Target, a DUF4178 domain-containing protein from Peptoniphilus: MTNFTRKKAPDQRFSLHDARIIAMERRGDDLFLKTDYGYADIEKNDGVNGDLLITGVSFDDSYVYMIDFGRVENIGRFSGEKMTLEDFLPRFEESAAIEIYSEYDGFRSYYVNGFYWLGEEVKEMTMDFYFTGSVEYVVYE

Starting binder, a 113-residue nanobody: DVQLQASGGGSVQAGGSLRLSCVASQNIDDFYLLGWYRQVPGSQRERVALITSRQISYAGSVEGRFTISRDNAKNSIYLQMNNLKPEDSAVYYCRALAGGDYWGQGTQVTVSS

In silico complex, binder last:
């Protein structure tokens, strides 16, 4: 098991694109995101088994946005739910999965865009993690 | 910038079939989401069918009757609509999500009882 810290740089070694988050676990001030089958290792041009760890997370100042376009107004306004990460965690269904399509970095923020799947139902999703530590790719050999 | 051109709408009797097409102005191989939505005037736009890189989703009201598909060689997305009902009458919009969020102009489907 080897941890690789995510850099605030455009050329990352690992990518969560097409990765599938199946569980989120609070560990004190840290958040562990369990993947189904890991993510891409760009250096090896191949997949690797791994999970994600975010350290020093503020569960009150991190947010989850869930979008159901069929319930929005026709004028393009946002319609959906905004909740704290603390409120979201118990709502993450055991049979659900988050299909990731992009990651972004901000000042002390890490953003993950994806699709929240529950059976055949889907919502668009953004997770906004505010943290004081690091984002770690936890790679298993 | 991606442009989407929807077509294939029309009028049919209940129980009939239609096939909607949507052609993109560029290659669609790596788009995050392709889909069909519909809207009746005065109502919210609703999801009908979606394709992501990993899964396909249908609204419960159309499952078993509608089939979404794609043809990457033709930069096209399709919606096969079978056993149409009057409540399927709407403007149907195709959507593509990539670096941006793109919508077609819509195509009218009208189902007579």
């Amino acid at each position: 098991m080897t941890n690789f810290t995510r850099k605030k740089a455009p050329d990352q070694r690992f990518s969560l694109h097409d990765a599938r988050i199946i569980a989120m676990e609070r560990r004190g001030d840290d958040l562990f995101l369990k993947t189904d089958y890991g993510y891409a290792d760009i250096e090896k041009n191949d997949g690797v088994n791994g999970d994600l760890l975010i350290t020093g997370v503020s569960f009150d100042d991190s947010y989850v946005y869930m979008i159901d376009f069929g319930r929005v107004e026709n004028i393009g306004r946002f319609s959906g739910e905004k909740m704290t990460l603390e409120d979201f965690l118990p709502r993450f269904e055991e049979s659900a999965a988050i299909e990731i399509y992009s990651e972004y970095d901000g000042f002390r923020s890490y953003y993950v865009n994806g699709f929240y799947w529950l059976g055949e139902e889907v919502k668009e999703m953004t997770m906004d993690f505010y943290f004081t530590g690091s984002v770690e790719y936890v790679v298993y050999e | 910038d991606v442009q989407l051109q929807a077509s294939g709408g029309g009028s049919v009797q209940a129980g009939g079939s239609l096939r909607l097409s949507c052609v993109a102005s560029q290659n669609i191989d790596d788009f995050y989401l392709l889909g069909w939505y519909r809207q009746v005037p005065g109502s919210q736009r609703e999801r009908v069918a979606l394709i992501t890189s990993r899964q396909i989703s249908y609204a419960g009201s159309v499952e078993g009757r509608f089939t979404i598909s794609r043809d990457n060689a033709k930069n096209s997305i399709y919606l096969q609509m079978n056993n149409l009902k009057p409540e399927d009458s709407a403007v149907y919009y195709c959507r593509a999500l990539a670096g941006g969020d793109y919508w077609g102009q819509g195509t009218q489907v009208t189902v007579s009882s």

The site lay across target strands and loops, where aromatic residues (Phe69, Tyr101, Phe115, Trp117) sat among acidic ones (Asp18, Glu99, Glu120, Glu124). The binder's CDR2 met Asp18, Glu99 and Trp117, its CDR1 and CDR3 covered Tyr101 and Phe115, and its framework reached Phe69. Numbering is sequential along each chain and follows no antibody scheme. All structures and outcomes were computed, and none was confirmed by experiment.

Round 1 made the CDR2 edit R54Q, which, judged against the starting design, conferred diminished predicted binding. Binder Arg54 had hydrogen-bonded to target Tyr37 and the Asp18 backbone, and through its own backbone to target Glu99. The variant could not be placed reliably, so what the shorter, neutral glutamine did here remained unclear.

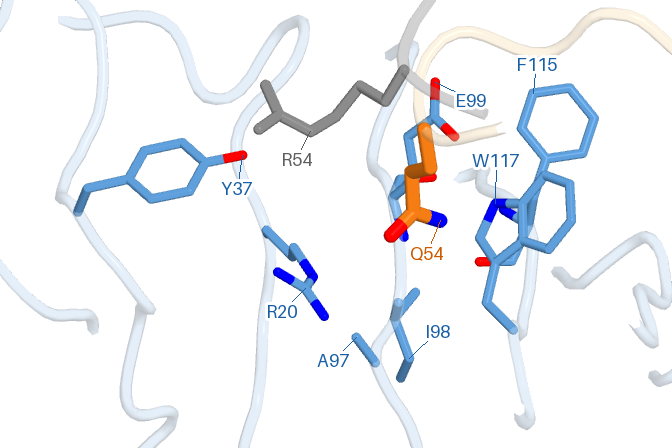
R54Q overlaid on the parent pose near target Arg20, Tyr37 and Glu99, with the old side chain gray, the new one orange and target residues blue. Each close-up shows one of several predicted models, with close polar atoms joined by dashes; the text counts only contacts that most of the models share.

Round 2 paired S53H in CDR2 with G99E in CDR3, and with both included the binder was predicted to outbind the parent sequence. His53 kept serine's hydrogen bond to target Asp18 and added packing against it, while holding target Glu99 through its backbone alone. Binder Tyr32 also gained contact with target Phe115. Binder position 99 made no lasting contact before or after, so histidine was the likelier contributor, though neither edit was isolated. Both were carried forward.

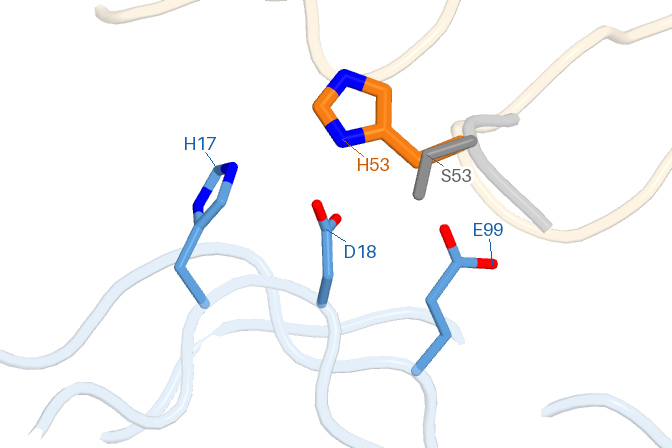
S53H beside target His17, Asp18 and Glu99.

In round 3, R54E in CDR2 and L97R in CDR3 pushed predicted binding sharply downward. Binder Arg54 had rested against target Arg20 and Glu99, and binder Leu97 against target Tyr101 and Phe115. No dependable pose emerged. An acid near the target's carboxylates or a charge on its aromatic patch could each have been responsible.

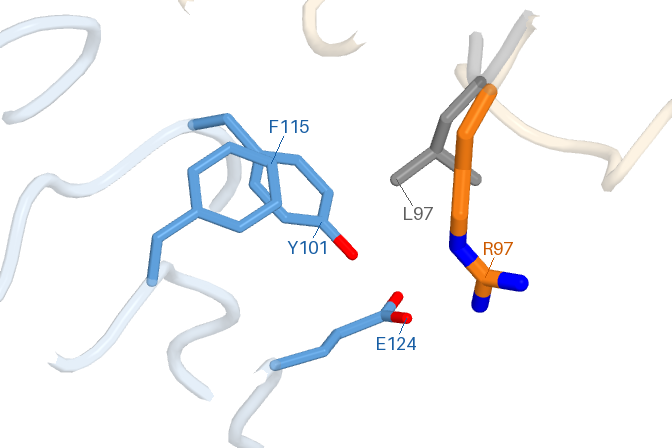
L97R overlaid on the parent pose near target Tyr101, Phe115 and Glu124.

In the round 4 variant, with L33R in CDR1 and T52S in CDR2, the binder's modelled hold on the target was much weaker. Binder Leu33 and Thr52 had both lain against target Phe115, with Thr52 also touching target Trp117 and hydrogen-bonding to target Glu99. The variant's placement was uncertain. Serine kept a hydroxyl but lacked threonine's methyl, and arginine added charge, so both edits plausibly spoiled nonpolar packing.

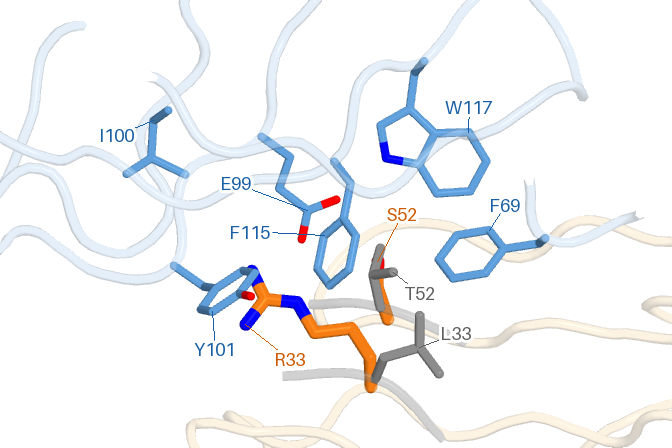
L33R and T52S overlaid on the parent pose near target Glu99, Phe115 and Trp117.

When the binder took on H53N and L97Q in round 5, the predicted result was a large loss of binding. Binder His53 had engaged target Asp18, and binder Leu97 had covered target Tyr101 and Phe115, but the new contacts could not be established. A polar amide may have suited those rings poorly, though the smaller residue at 53 could also have contributed.

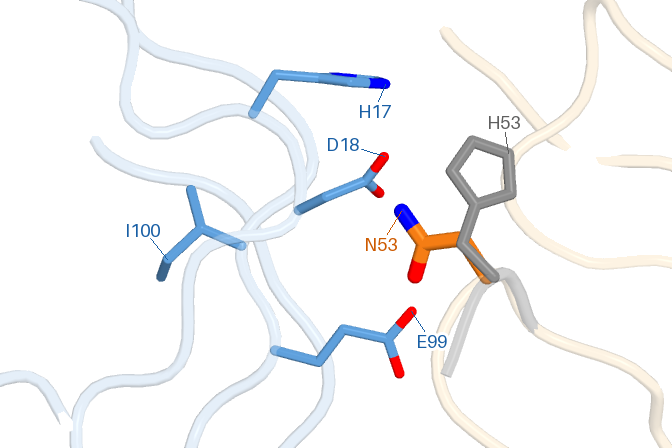
H53N overlaid on the parent pose near target His17, Asp18 and Glu99.

Round 6 made the edit R54Q again, and judged against the parent sequence it conferred improved predicted binding. In this parent, binder Arg54 leaned on target Arg20 and Glu99 without its original hydrogen bonds to target Tyr37 and the Asp18 backbone. Gln54 restored those, bonded to Arg20 as well and kept the Glu99 contacts. A neutral amide probably suited Arg20 better than another positive charge did. The edit was kept, and the contrast with round 1 showed that its effect depended on S53H, G99E or both.

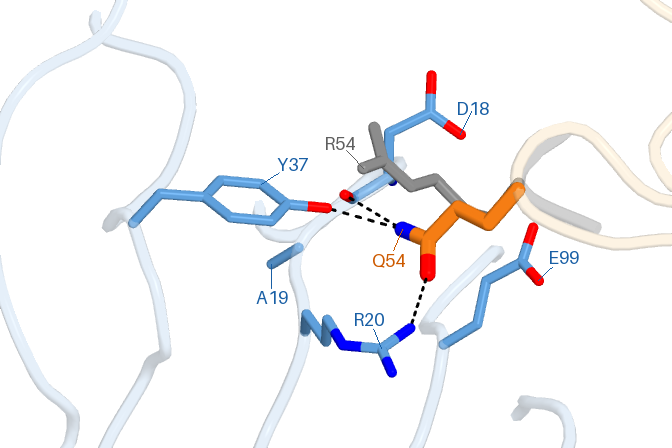
R54Q among target Asp18, Arg20, Tyr37 and Glu99.

With the CDR2 edits T52I and S57R included, the round 7 binder was expected to underperform the parent sequence by a wide margin. Binder Thr52 and Ser57 had both touched target Trp117, hydrogen-bonding respectively to target Glu99 and the Glu120 backbone. The variant found no convincing fit, perhaps because larger side chains had replaced small hydroxyl-bearing ones in a close-fitting region.

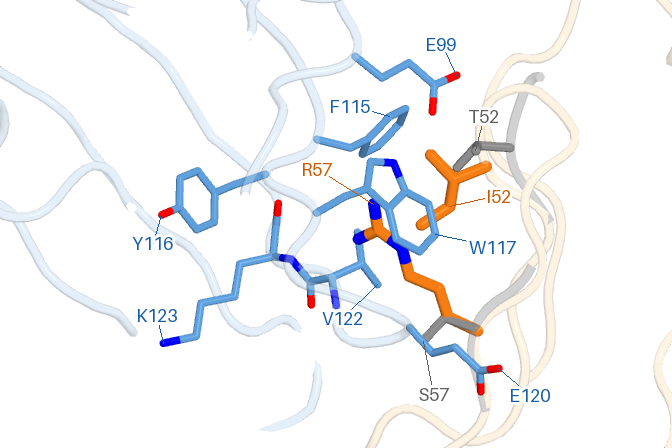
T52I and S57R overlaid on the parent pose near target Glu99, Phe115, Trp117 and Glu120.

In round 8, H53K and Q54R drove computed binding steeply downward. Lys53 still lay against target Asp18 but lacked histidine's hydrogen bond to it. Arg54 kept the bonds involving backbone but lost those to target Arg20 and Tyr37, and neighbouring binder Gln55 lost a bond to the target Gly119 backbone. The thinner polar network probably explained the drop, and extra positive charge near the target's acids did not make up for it.

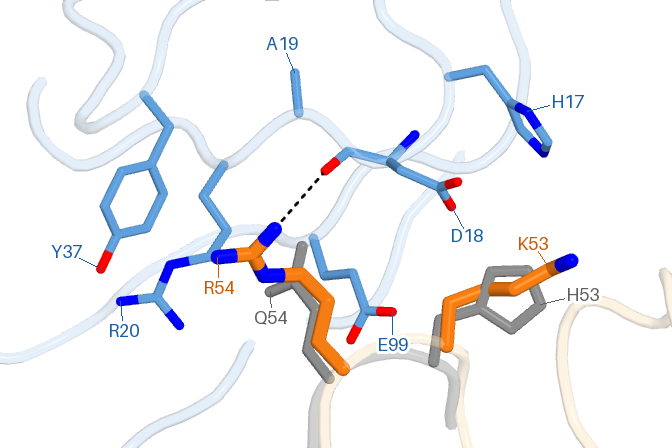
H53K and Q54R among target Asp18, Arg20, Tyr37 and Glu99.

In the H53R variant of round 9, the binder's predicted hold on the target was stronger. Arg53 formed a salt bridge with target Asp18 where histidine had made a hydrogen bond, and it retained both the packing there and the backbone bond to target Glu99. Its long reach and broad guanidinium group may have met the carboxylate in a way lysine had not, although lysine was only tried alongside another edit. H53R joined the parent sequence.

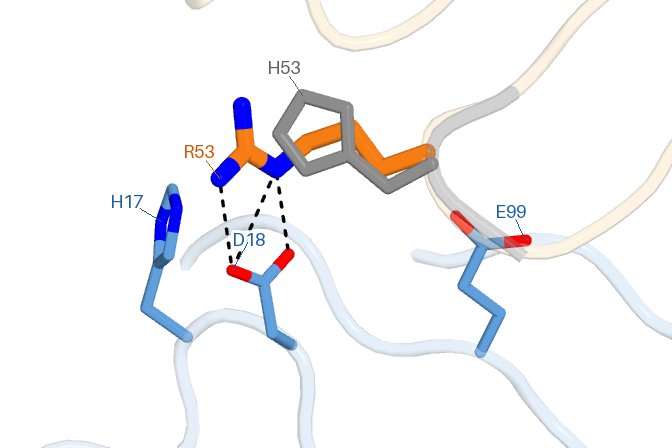
H53R beside target His17, Asp18 and Glu99.

Taking on L50R in CDR2 and R95I in CDR3 in round 10 brought a large predicted loss of binding. Binder Leu50 had packed against target Phe69, and binder Arg95 had formed a salt bridge with target Glu124. The variant had no reliable pose. Isoleucine could not supply that bridge and arginine put charge at a hydrophobic contact, so either edit may have been costly.

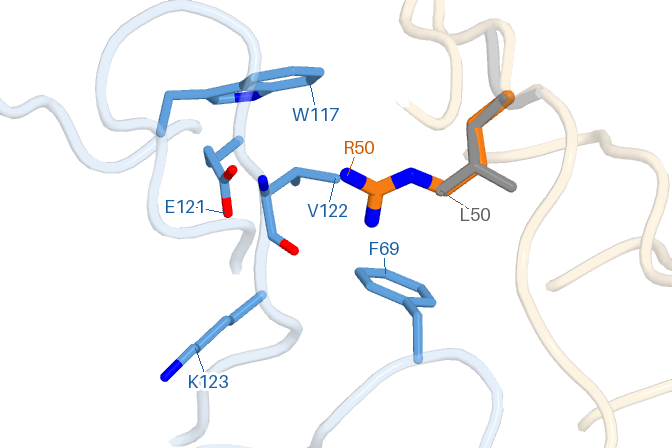
L50R overlaid on the parent pose near target Phe69, Trp117 and Val122.

Round 11 combined Y32G in CDR1 with D101N in CDR3, which conferred greatly diminished predicted binding relative to the parent sequence. Binder Tyr32 had spanned target His17, Tyr101 and Phe115, whereas binder Asp101 had no persistent target contact. The complex could not be modelled with confidence. Losing the ring, and loosening the loop with glycine, seemed the likelier cause, but D101N could not be excluded.

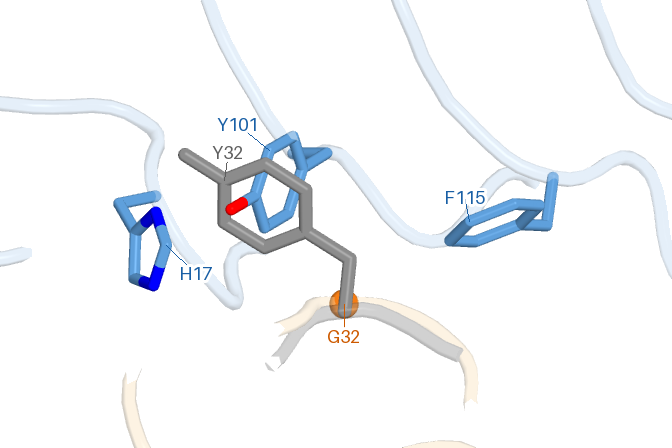
Y32G beside target His17, Tyr101 and Phe115.

With Y32W and D101G included in round 12, the binder was predicted to fall far short of the parent sequence. No trustworthy pose showed whether tryptophan could take over tyrosine's contacts with target His17, Tyr101 and Phe115. The larger ring may not have fitted. However, this round and the previous one both removed binder Asp101, so an indirect role for it in shaping CDR3 was also possible.

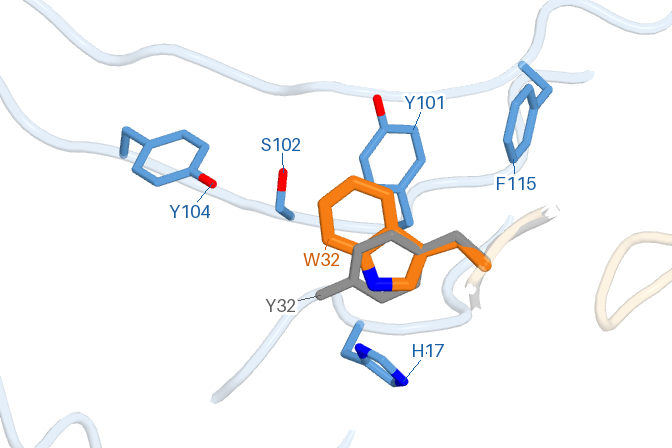
Y32W overlaid on the parent pose near target His17, Tyr101 and Phe115.

In round 13, Q54I pushed predicted binding downward. Ile54 still packed against target Arg20 and Glu99, but glutamine's hydrogen bonds to target Asp18, Arg20, Tyr37 and Glu99 were gone. As a lone edit, it suggested that filling this polar spot was worth less than pairing with its donors and acceptors.

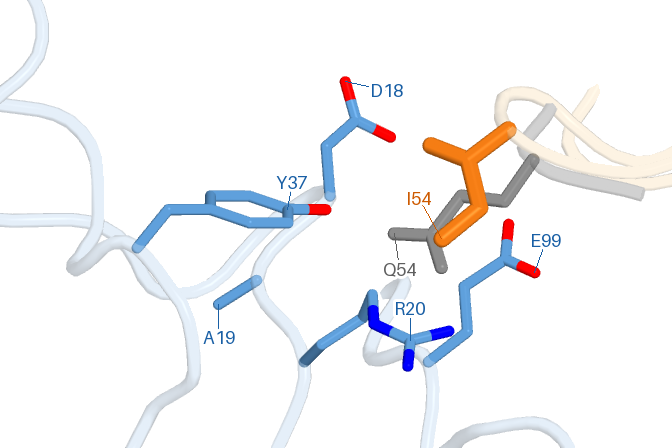
Q54I among target Asp18, Arg20, Tyr37 and Glu99.

In the round 14 variant, carrying L33F and L97R, the binder's computed hold was far weaker. Both leucines had pressed on target Phe115, with Leu97 also reaching target Tyr101, and the variant settled into no clear position. Phenylalanine may have crowded the patch, or arginine may have been too polar for it. L97R had also featured in round 3, but was never tested alone.

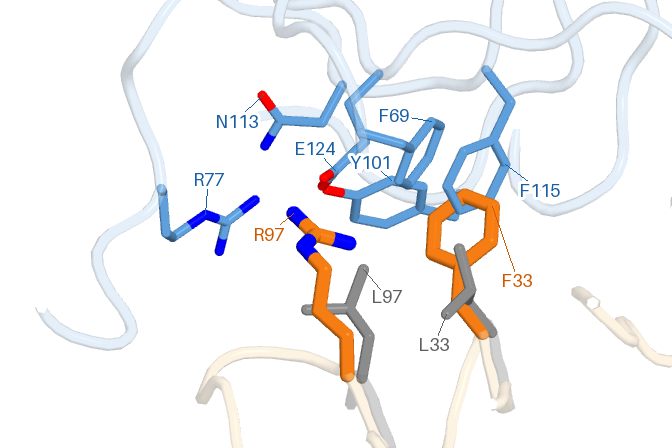
L33F and L97R overlaid on the parent pose near target Tyr101, Phe115 and Glu124.

When the binder took on Q55G in CDR2 in round 15, the result was essentially no change in predicted binding. Gln55 had rested on target Trp117, which glycine only grazed, so that packing apparently contributed little. The parent sequence kept its glutamine.

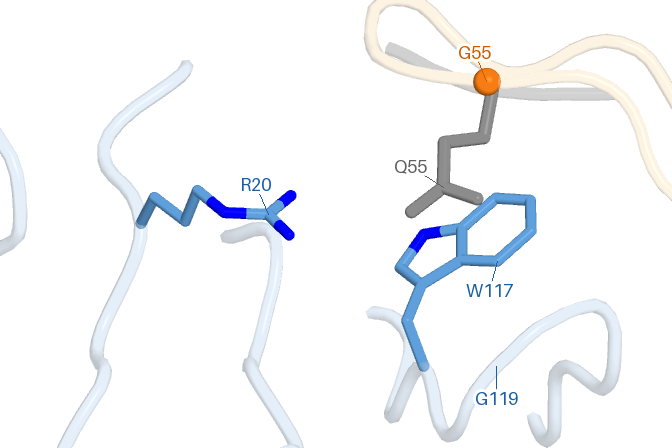
Q55G beside target Arg20, Trp117 and Gly119.

Round 16 introduced Q54E and L97M, which, judged against the parent sequence, conferred much poorer predicted binding. Binder Gln54 had been hydrogen-bonded around target Arg20 and Tyr37, and binder Leu97 had sat on target Tyr101 and Phe115. The variant's contacts were unresolved. Glutamate lacked the amide's hydrogen-bond donor and may have been repelled by target Asp18 and Glu99, while flexible methionine may have fitted the rings less snugly.

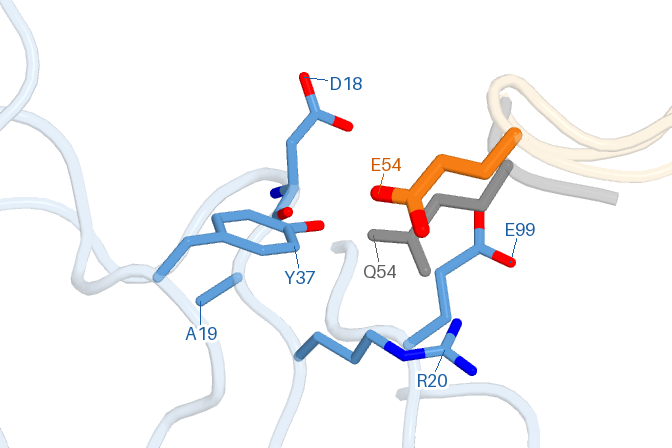
Q54E overlaid on the parent pose near target Asp18, Arg20, Tyr37 and Glu99.

The best design was that of round 9, which differed from the start by S53R, R54Q and G99E. It was predicted to bind far better than the starting nanobody, with a confidently modelled interface.

Final sequence: DVQLQASGGGSVQAGGSLRLSCVASQNIDDFYLLGWYRQVPGSQRERVALITRQQISYAGSVEGRFTISRDNAKNSIYLQMNNLKPEDSAVYYCRALAEGDYWGQGTQVTVSS

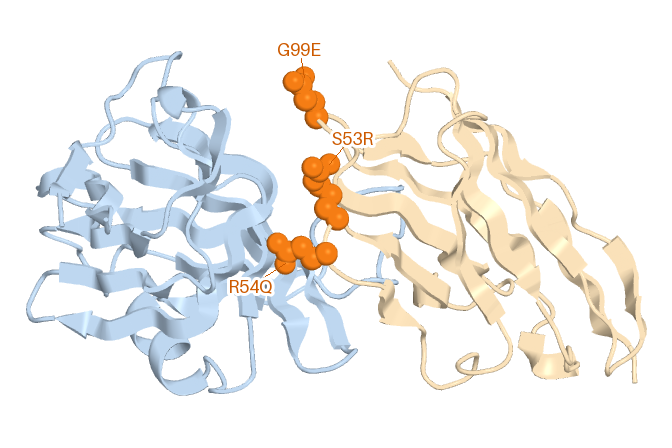
The whole final complex, with the target pale blue, the binder pale orange and the side chains that differ from the start as orange spheres.

Overall, the predictions favored a binder with well-matched polar contacts in CDR2 next to nonpolar cover for the target's aromatic rings. The clearest preferences, each backed by single edits, were arginine at binder position 53, bridging to target Asp18, and glutamine at 54, hydrogen-bonding to target Arg20, Tyr37 and the Asp18 backbone. Glutamine was favored only after binder positions 53 and 99 had changed. Position 55 tolerated the loss of its side chain.

Evidence elsewhere came from paired edits and was less specific. It favored keeping binder Tyr32, Leu33 and Leu97 over the target's Tyr101 and Phe115 patch, binder Leu50 on target Phe69, the small hydroxyl-bearing binder Thr52 and Ser57 beside target Trp117, and binder Arg95 opposite target Glu124. The binder's framework residues Tyr37, Arg45, Arg47 and Trp103 also met the target loop from Phe69 to Val72, but were never varied. The predictions disfavored variants that put charged or polar groups in place of the interface leucines, changed the size of residue 32, added bulk at 52 and 57, or placed a hydrophobic or acidic side chain at 54.